The target is bacterial shikimate kinase: MANLIVVCGPQAVGKMTVAESLRDKLKYNMMMNHDSIEVSDKIFGFNTPAQREFNSIFRINAFELAVKYNVDLIFTYVAALEMKEEIDYLKSLEVQFTTSGGNFYFIELSADLDTRLKRNLTPHRMKRKASKKDTKWSEENLLKDMQCHKLNTEDGEILFKNHLKIDNTNLYPDEVADIVIEKYKLTANQKEEKEYRYGVW

The starting binder is a nanobody, numbered sequentially along its chain like the target: QLQLVESGGGLVQPGGSLRLSCEASGSGVRLADVAWYRQAPGKQRELVAWITLMGRTLYADSVKGRFTISRDNAKNTVYLQMNSLRPEDTAIYYCAAIDVLLPRPAMHWGKGTPVTVSS

In silico complex, binder last:
Amino acid sequence: MANLIVVCGPQAVGKMTVAESLRDKLKYNMMMNHDSIEVSDKIFGFNTPAQREFNSIFRINAFELAVKYNVDLIFTYVAALEMKEEIDYLKSLEVQFTTSGGNFYFIELSADLDTRLKRNLTPHRMKRKASKKDTKWSEENLLKDMQCHKLNTEDGEILFKNHLKIDNTNLYPDEVADIVIEKYKLTANQKEEKEYRYGVW
Amino acid sequence: QLQLVESGGGLVQPGGSLRLSCEASGSGVRLADVAWYRQAPGKQRELVAWITLMGRTLYADSVKGRFTISRDNAKNTVYLQMNSLRPEDTAIYYCAAIDVLLPRPAMHWGKGTPVTVSS
């Protein structure tokens, strides 16, 4: 049985740092929606049809293999919540994991705009998102997405069975992770950390 | 643009069988995961069966042992064989597929095919 935790919210809300805290506390594996972009950019070029298809297949296969091999997974995503097709896609992940005997948790993060703008400039975020090296361009893109898409649910709006909404403006990532773990009584995996033993090529 | 067309619905007696088909078409069509959902009047749409890109199948508990999902990639078609039909299986059946060509993850739906199981 495999659990999926989706950490969702607007850019710079802290999805990556909360997901890393959950990964470390639970011994789960982690995938960001953009993990394949650098590899596929080198192969196919940025924003080409081939790159987009590669990234989609990469994501689809990762979820299928997580279910098949009982891998507990954390996934970070910026959702356009006004788009029914995206909501239906996310609901399909809930179905895929729960029908296989696992669980699905949707963790929606929000924070005020000033806090997100400050977080957008942290070295941790800049290092992890090479495509966001230009700080002014990154800020403009963040503001544009807010204007173009619904990035958080409204008060009282619940989309998933296990849907937790957290305003993290005044919280550290570990505090957010602890709230999630306590709410759902999540337990850490017992597997040993992997030792890499490379053969000589 | 990805298009999904369901067929094979109709009226059938309890204990009977139907085979639904979902044919995908469109420029550059490539079916990843495909599912059948159903919605009875006044009820929420629910999963019936799922088939992954790699061919792994998932079924709702209410249909296990009676329904079989399969795919024919050469025809871009997915099937739902429904055996031992019951009145509770009466619903509009929808095909849904994941579209790998859009820049954002998206699930697309057919228009549905009605199935009525009555004595």

Every structure and binding effect described here is computed, not measured.

The first variant is R104->I. In the binder's CDR3, R104 lies against target E86, forms a salt bridge with it and hydrogen-bonds to the backbone of target V78. With the swap introduced, predicted affinity falls, and the starting design remains the reference. The variant cannot be placed on the target with confidence. Isoleucine has neither a charge nor a side-chain hydrogen-bond donor, so it probably forfeits both polar links.

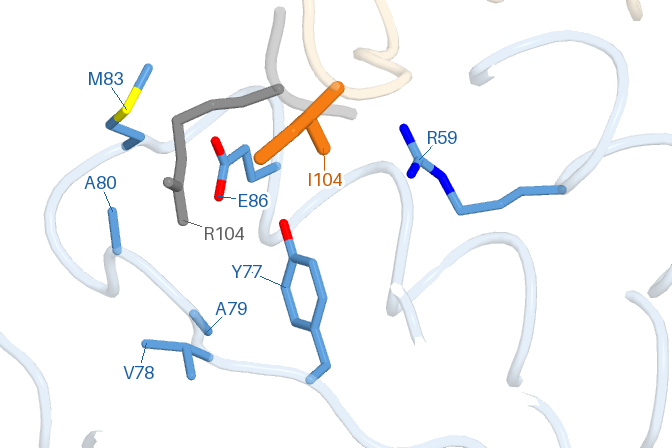
R104->I near target V78 and E86, with the old side chain gray, the new one orange and target residues blue. These views use one predicted model apiece and draw its polar contacts as dashes; the text follows the consensus of the predictions, so the two can differ.

M107->F changes a CDR3 methionine that rests on target D88 and S92 and shares a backbone-to-backbone hydrogen bond with E85. The computed call is no real difference, so the reference stays. F107 packs against target E85 in a shifted pose. Binder Y37, L47 and W50 gain contacts with target D88, while the losses include the salt bridge from binder R30 to target E53. These changes may roughly cancel.

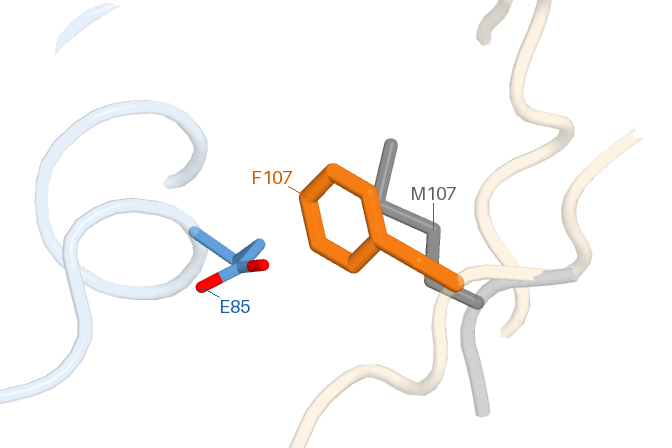
M107->F beside target E85, with the old binder laid onto the new pose.

M54->L alters a CDR2 residue that touches target E64 and L65 and has a backbone hydrogen bond to E64. As for this swap, modelled binding is essentially unaffected, and methionine stays. Leucine makes the same contacts, which suggests that either medium-sized hydrophobic side chain can cover this patch of helix.

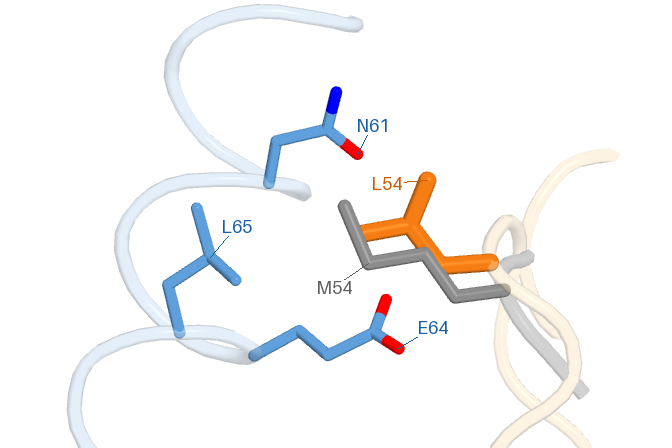
M54->L near target N61, E64 and L65.

W50->S + P105->H changes two loops. Binder W50 in CDR2 leans on target S92, and binder P105 in CDR3 nestles against target R59, Y77 and Y89. Predicted target engagement is greatly reduced relative to the reference, and no reliable pose emerges. Serine removes a broad aromatic surface, while histidine puts a larger polar ring where proline stiffens the loop. Either could be responsible, and neither is kept.

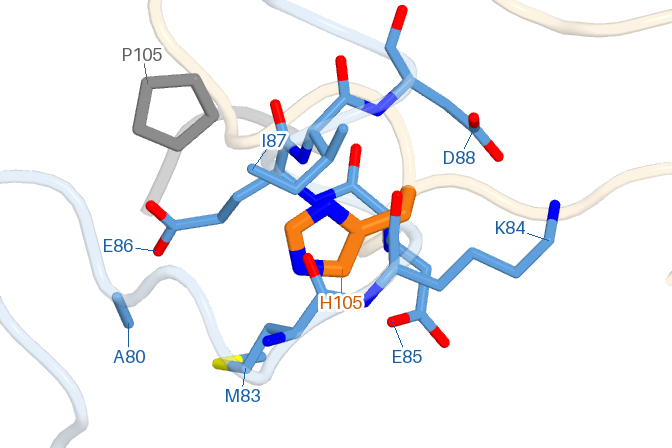
P105->H laid onto the earlier design's pose, near target K84, E85, E86 and D88.

L58->Y replaces a CDR2 leucine that contacts target Q96. There is reason to expect stronger binding, and this variant becomes the reference. The tyrosine only grazes target V67 and S100, but binder R56 now meets target K68, and binder L101 gains a backbone hydrogen bond to target R52. The benefit may come from these adjustments elsewhere more than from the ring itself.

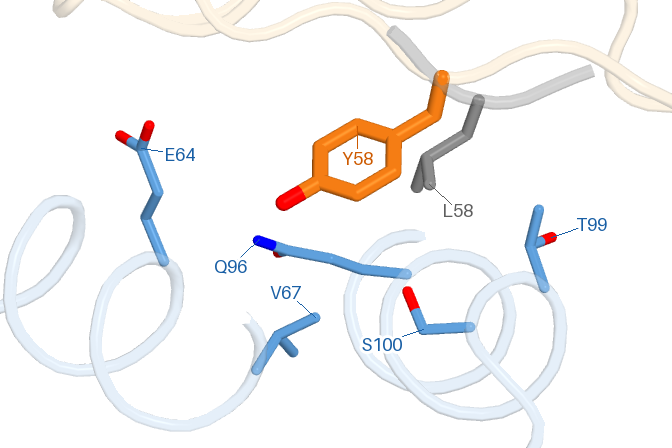
L58->Y among target V67, Q96, T99 and S100.

V29->A trims a CDR1 residue that has no consistent contact with the target. With alanine introduced, predicted affinity rises, and the swap joins Y58 in the reference. A29 has no lasting target partner either, so the contacts do not explain the gain.

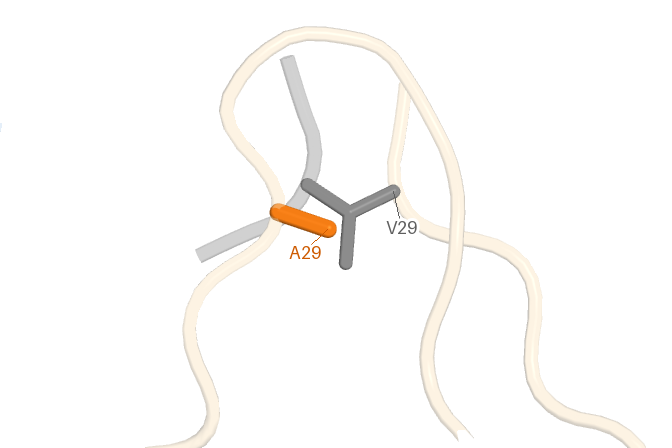
V29->A, with no target residue close enough to be drawn.

L53->I + L101->V alters two leucines. Binder L53 in CDR2 sits on target I57, while binder L101 in CDR3 touches target E53 and makes the backbone hydrogen bond to R52. The computed call is far worse, and both leucines stay. The variant has no dependable pose. Both new side chains branch at the beta carbon, which could restrict the shapes of the loops, though their effects cannot be separated.

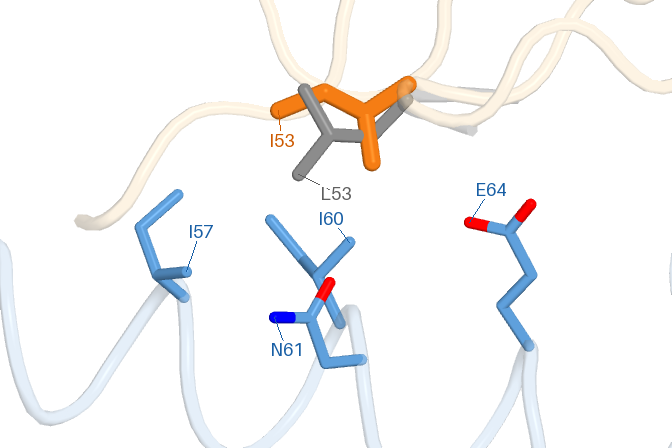
L53->I laid onto the earlier design's pose, near target I57, I60, N61 and E64.

V100->L + M107->R lies wholly in CDR3. V100 contacts target E53 and S56, with a backbone hydrogen bond to S56. M107 keeps its backbone link to target E85 and now rests on D88 and Y89. With this pair, modelled binding suffers badly, and the reference stands. No trustworthy placement is found. The longer leucine may crowd the target helix, and arginine may fit poorly where methionine packs, despite the acidic residues nearby.

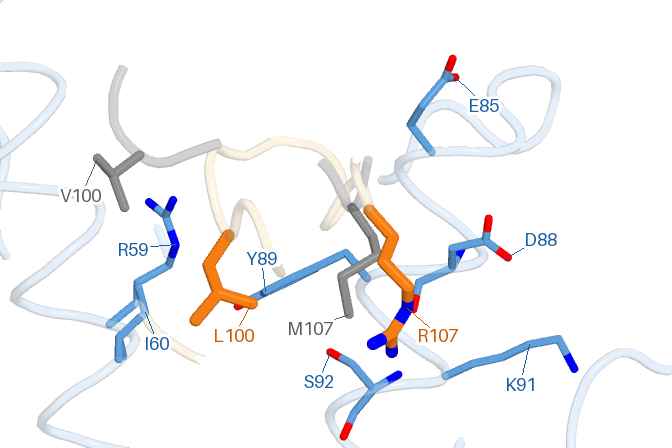
V100->L + M107->R laid onto the earlier design's pose, near target I60, E85, D88 and Y89.

L102->I + R104->W is another CDR3 pair. L102 only brushes target R52 and S56, whereas R104 holds target E86 and the V78 backbone. Predicted engagement is far below that of the reference, so the pair is dropped. The pose is uncertain, but tryptophan, like isoleucine earlier, cannot form the salt bridge. That makes the loss of arginine a likely cause, without excluding a contribution from position 102.

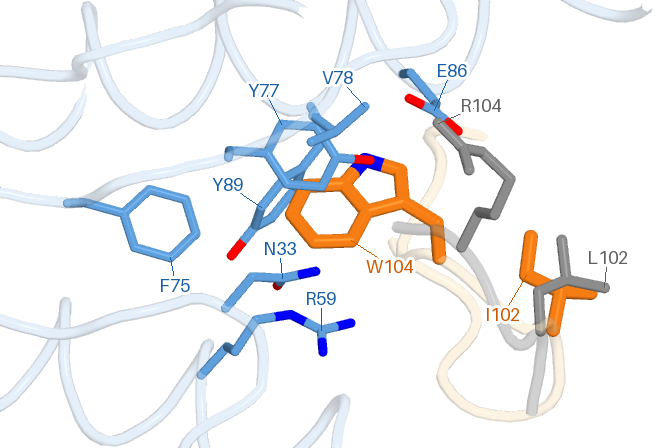
L102->I + R104->W near target R59, Y77, V78 and E86.

R30->Q + G55->P changes a CDR1 arginine that now scarcely reaches target E53 and a CDR2 glycine with no regular target contact. There is reason to expect binding that is neither stronger nor weaker, and the reference is unchanged. Q30 is just as marginal and P55 finds no partner, although binder W50 picks up target Q96. Both positions appear to tolerate these swaps because they contribute little directly.

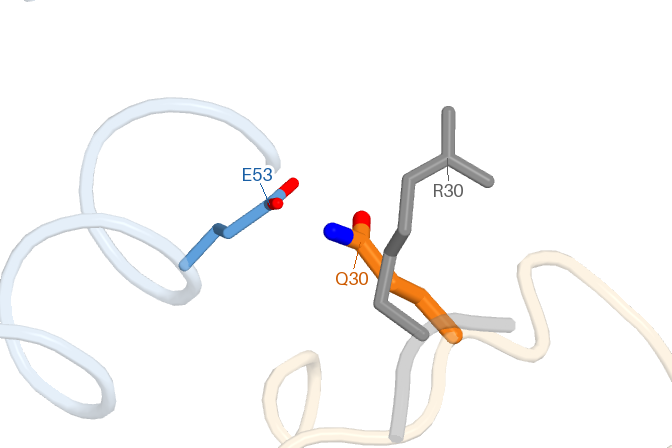
R30->Q beside target E53.

V100->L now comes alone, replacing the valine that sits against target E53 and S56. With leucine introduced, computed affinity falls, and valine stays. Leucine preserves those contacts and the backbone hydrogen bond to S56, and also reaches target I57, but binder I98 loses target I60. The extra bulk probably disturbs how CDR3 seats on the helix, so a new contact need not be a gain. The steeper fall with V100->L + M107->R suggests that arginine adds a cost of its own.

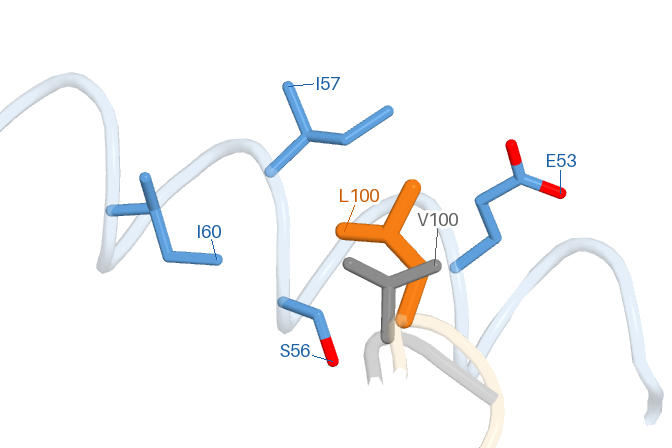
V100->L against target E53, S56, I57 and I60.

A32->G + D99->S shrinks two residues at the fringe of the interface. A32 in CDR1 lightly touches target I60, and D99 in CDR3 skims target S56. The computed call is better, and both swaps enter the reference. Their own contacts remain faint. Binder V100 gains target I57 and binder M107 gains target S92, while binder I98 leaves target I60 and binder L101 loses its hydrogen bond to target R52. Losing the I98 contact is therefore not decisive in itself. Added flexibility or the removal of a negative charge near an acidic surface may help, but neither swap is tested alone.

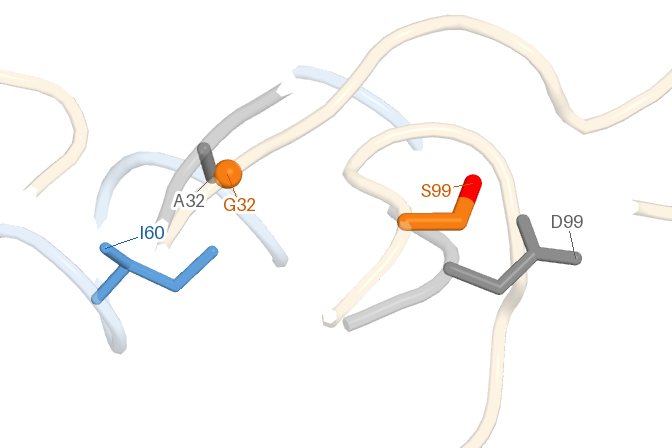
A32->G + D99->S near target I60.

R56->A + P103->W replaces a CDR2 arginine lying against target K68 and a CDR3 proline lying against target R52. Here predicted binding suffers heavily, and neither swap is carried forward. A56 has no stable contact, while W103 reaches target I37 and F46 and makes a backbone hydrogen bond to N33. The pose shifts, and despite other new contacts, binder L53, M54 and V100 lose target I57, N61 and E53, respectively. Accommodating the large ring may pull the binder out of register with this helix, although shortening R56 could also matter.

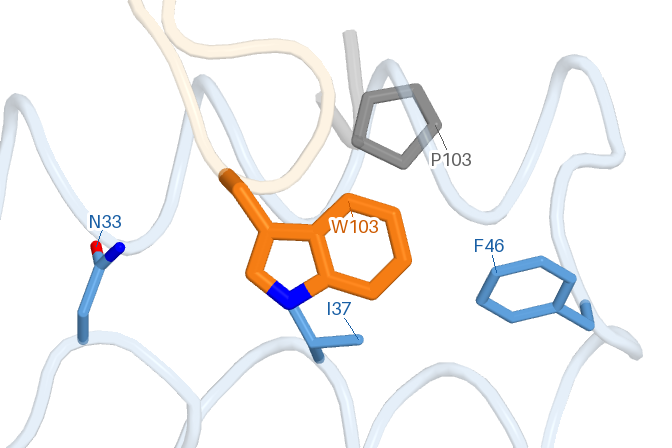
P103->W near target N33, I37 and F46, with the old binder laid onto the new pose.

L53->Y enlarges the CDR2 leucine that now covers target I57 and I60. Predicted engagement is comparable to that of the reference, which keeps its leucine. Tyrosine covers the same two isoleucines. This hydrophobic patch seems to have room for a ring without rewarding the extra size.

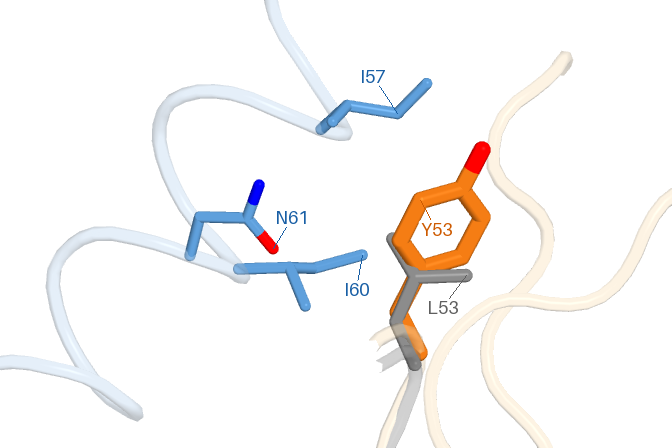
L53->Y beside target I57, I60 and N61.

D33->Y + L101->N changes a CDR1 aspartate close to the likewise negative target E64, together with the CDR3 leucine on target E53. There is reason to expect stronger binding, and both swaps are kept. Y33 packs against target S92 and Q96, N101 only grazes target R52 and S56, and binder W50 gains a hydrogen bond to target T99. Trading charge repulsion for aromatic packing is a plausible explanation, but the result belongs to the pair.

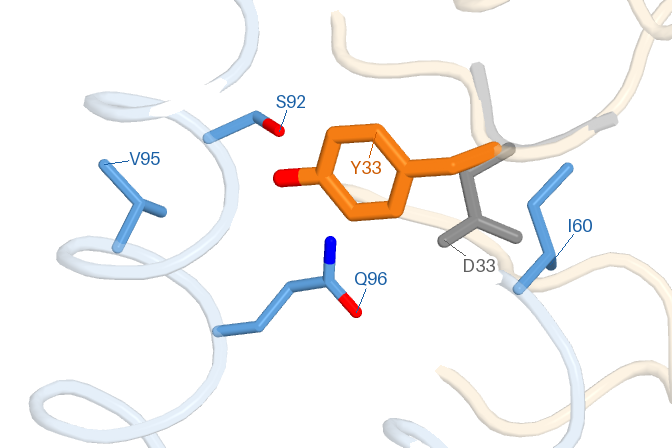
D33->Y near target I60, S92, V95 and Q96.

This last variant is the best overall and is predicted to bind far better than the start. It carries V29->A + A32->G + D33->Y + L58->Y + D99->S + L101->N: QLQLVESGGGLVQPGGSLRLSCEASGSGARLGYVAWYRQAPGKQRELVAWITLMGRTYYADSVKGRFTISRDNAKNTVYLQMNSLRPEDTAIYYCAAISVNLPRPAMHWGKGTPVTVSS

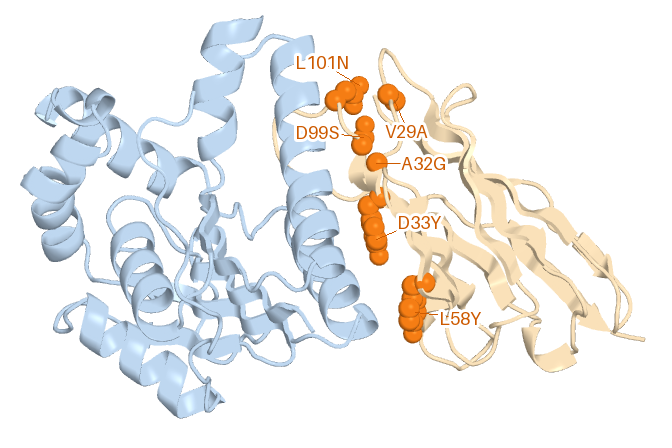
The whole final complex, with the target pale blue, the binder pale orange and the side chains that differ from the start as orange spheres.

On this largely helical site, the predictions favor a binder anchored through CDR3. In the confidently modelled final complex, R104 supplies a positive charge for target E86 and a hydrogen bond to the V78 backbone. A compact V100 fits against target E53, S56 and I57, and the hydrophobic M107 lies over target D88, Y89 and S92 while its backbone pairs with E85. Binder P103 meets target R52, and binder P105 meets target R59, Y77 and Y89. Keeping both prolines is favored, though the evidence comes only from paired swaps.

Around that anchor, the predictions favor hydrophobic cover from CDR2: leucine or tyrosine at 53 for target I57 and I60, and methionine or leucine at 54 for target E64 and L65. The binder aromatics Y33, W50 and Y58 line the target helix bearing S92, Q96 and T99. Alanine is favored at binder position 29, as are the pairs G32 with S99 and Y33 with N101, each of which removes an aspartate. The predictions argue against losing the arginine at 104 or enlarging the valine at 100. More tentatively, they disfavor arginine at 107, beta-branched residues at 53 and 101 together, and an acidic side chain beside target E64.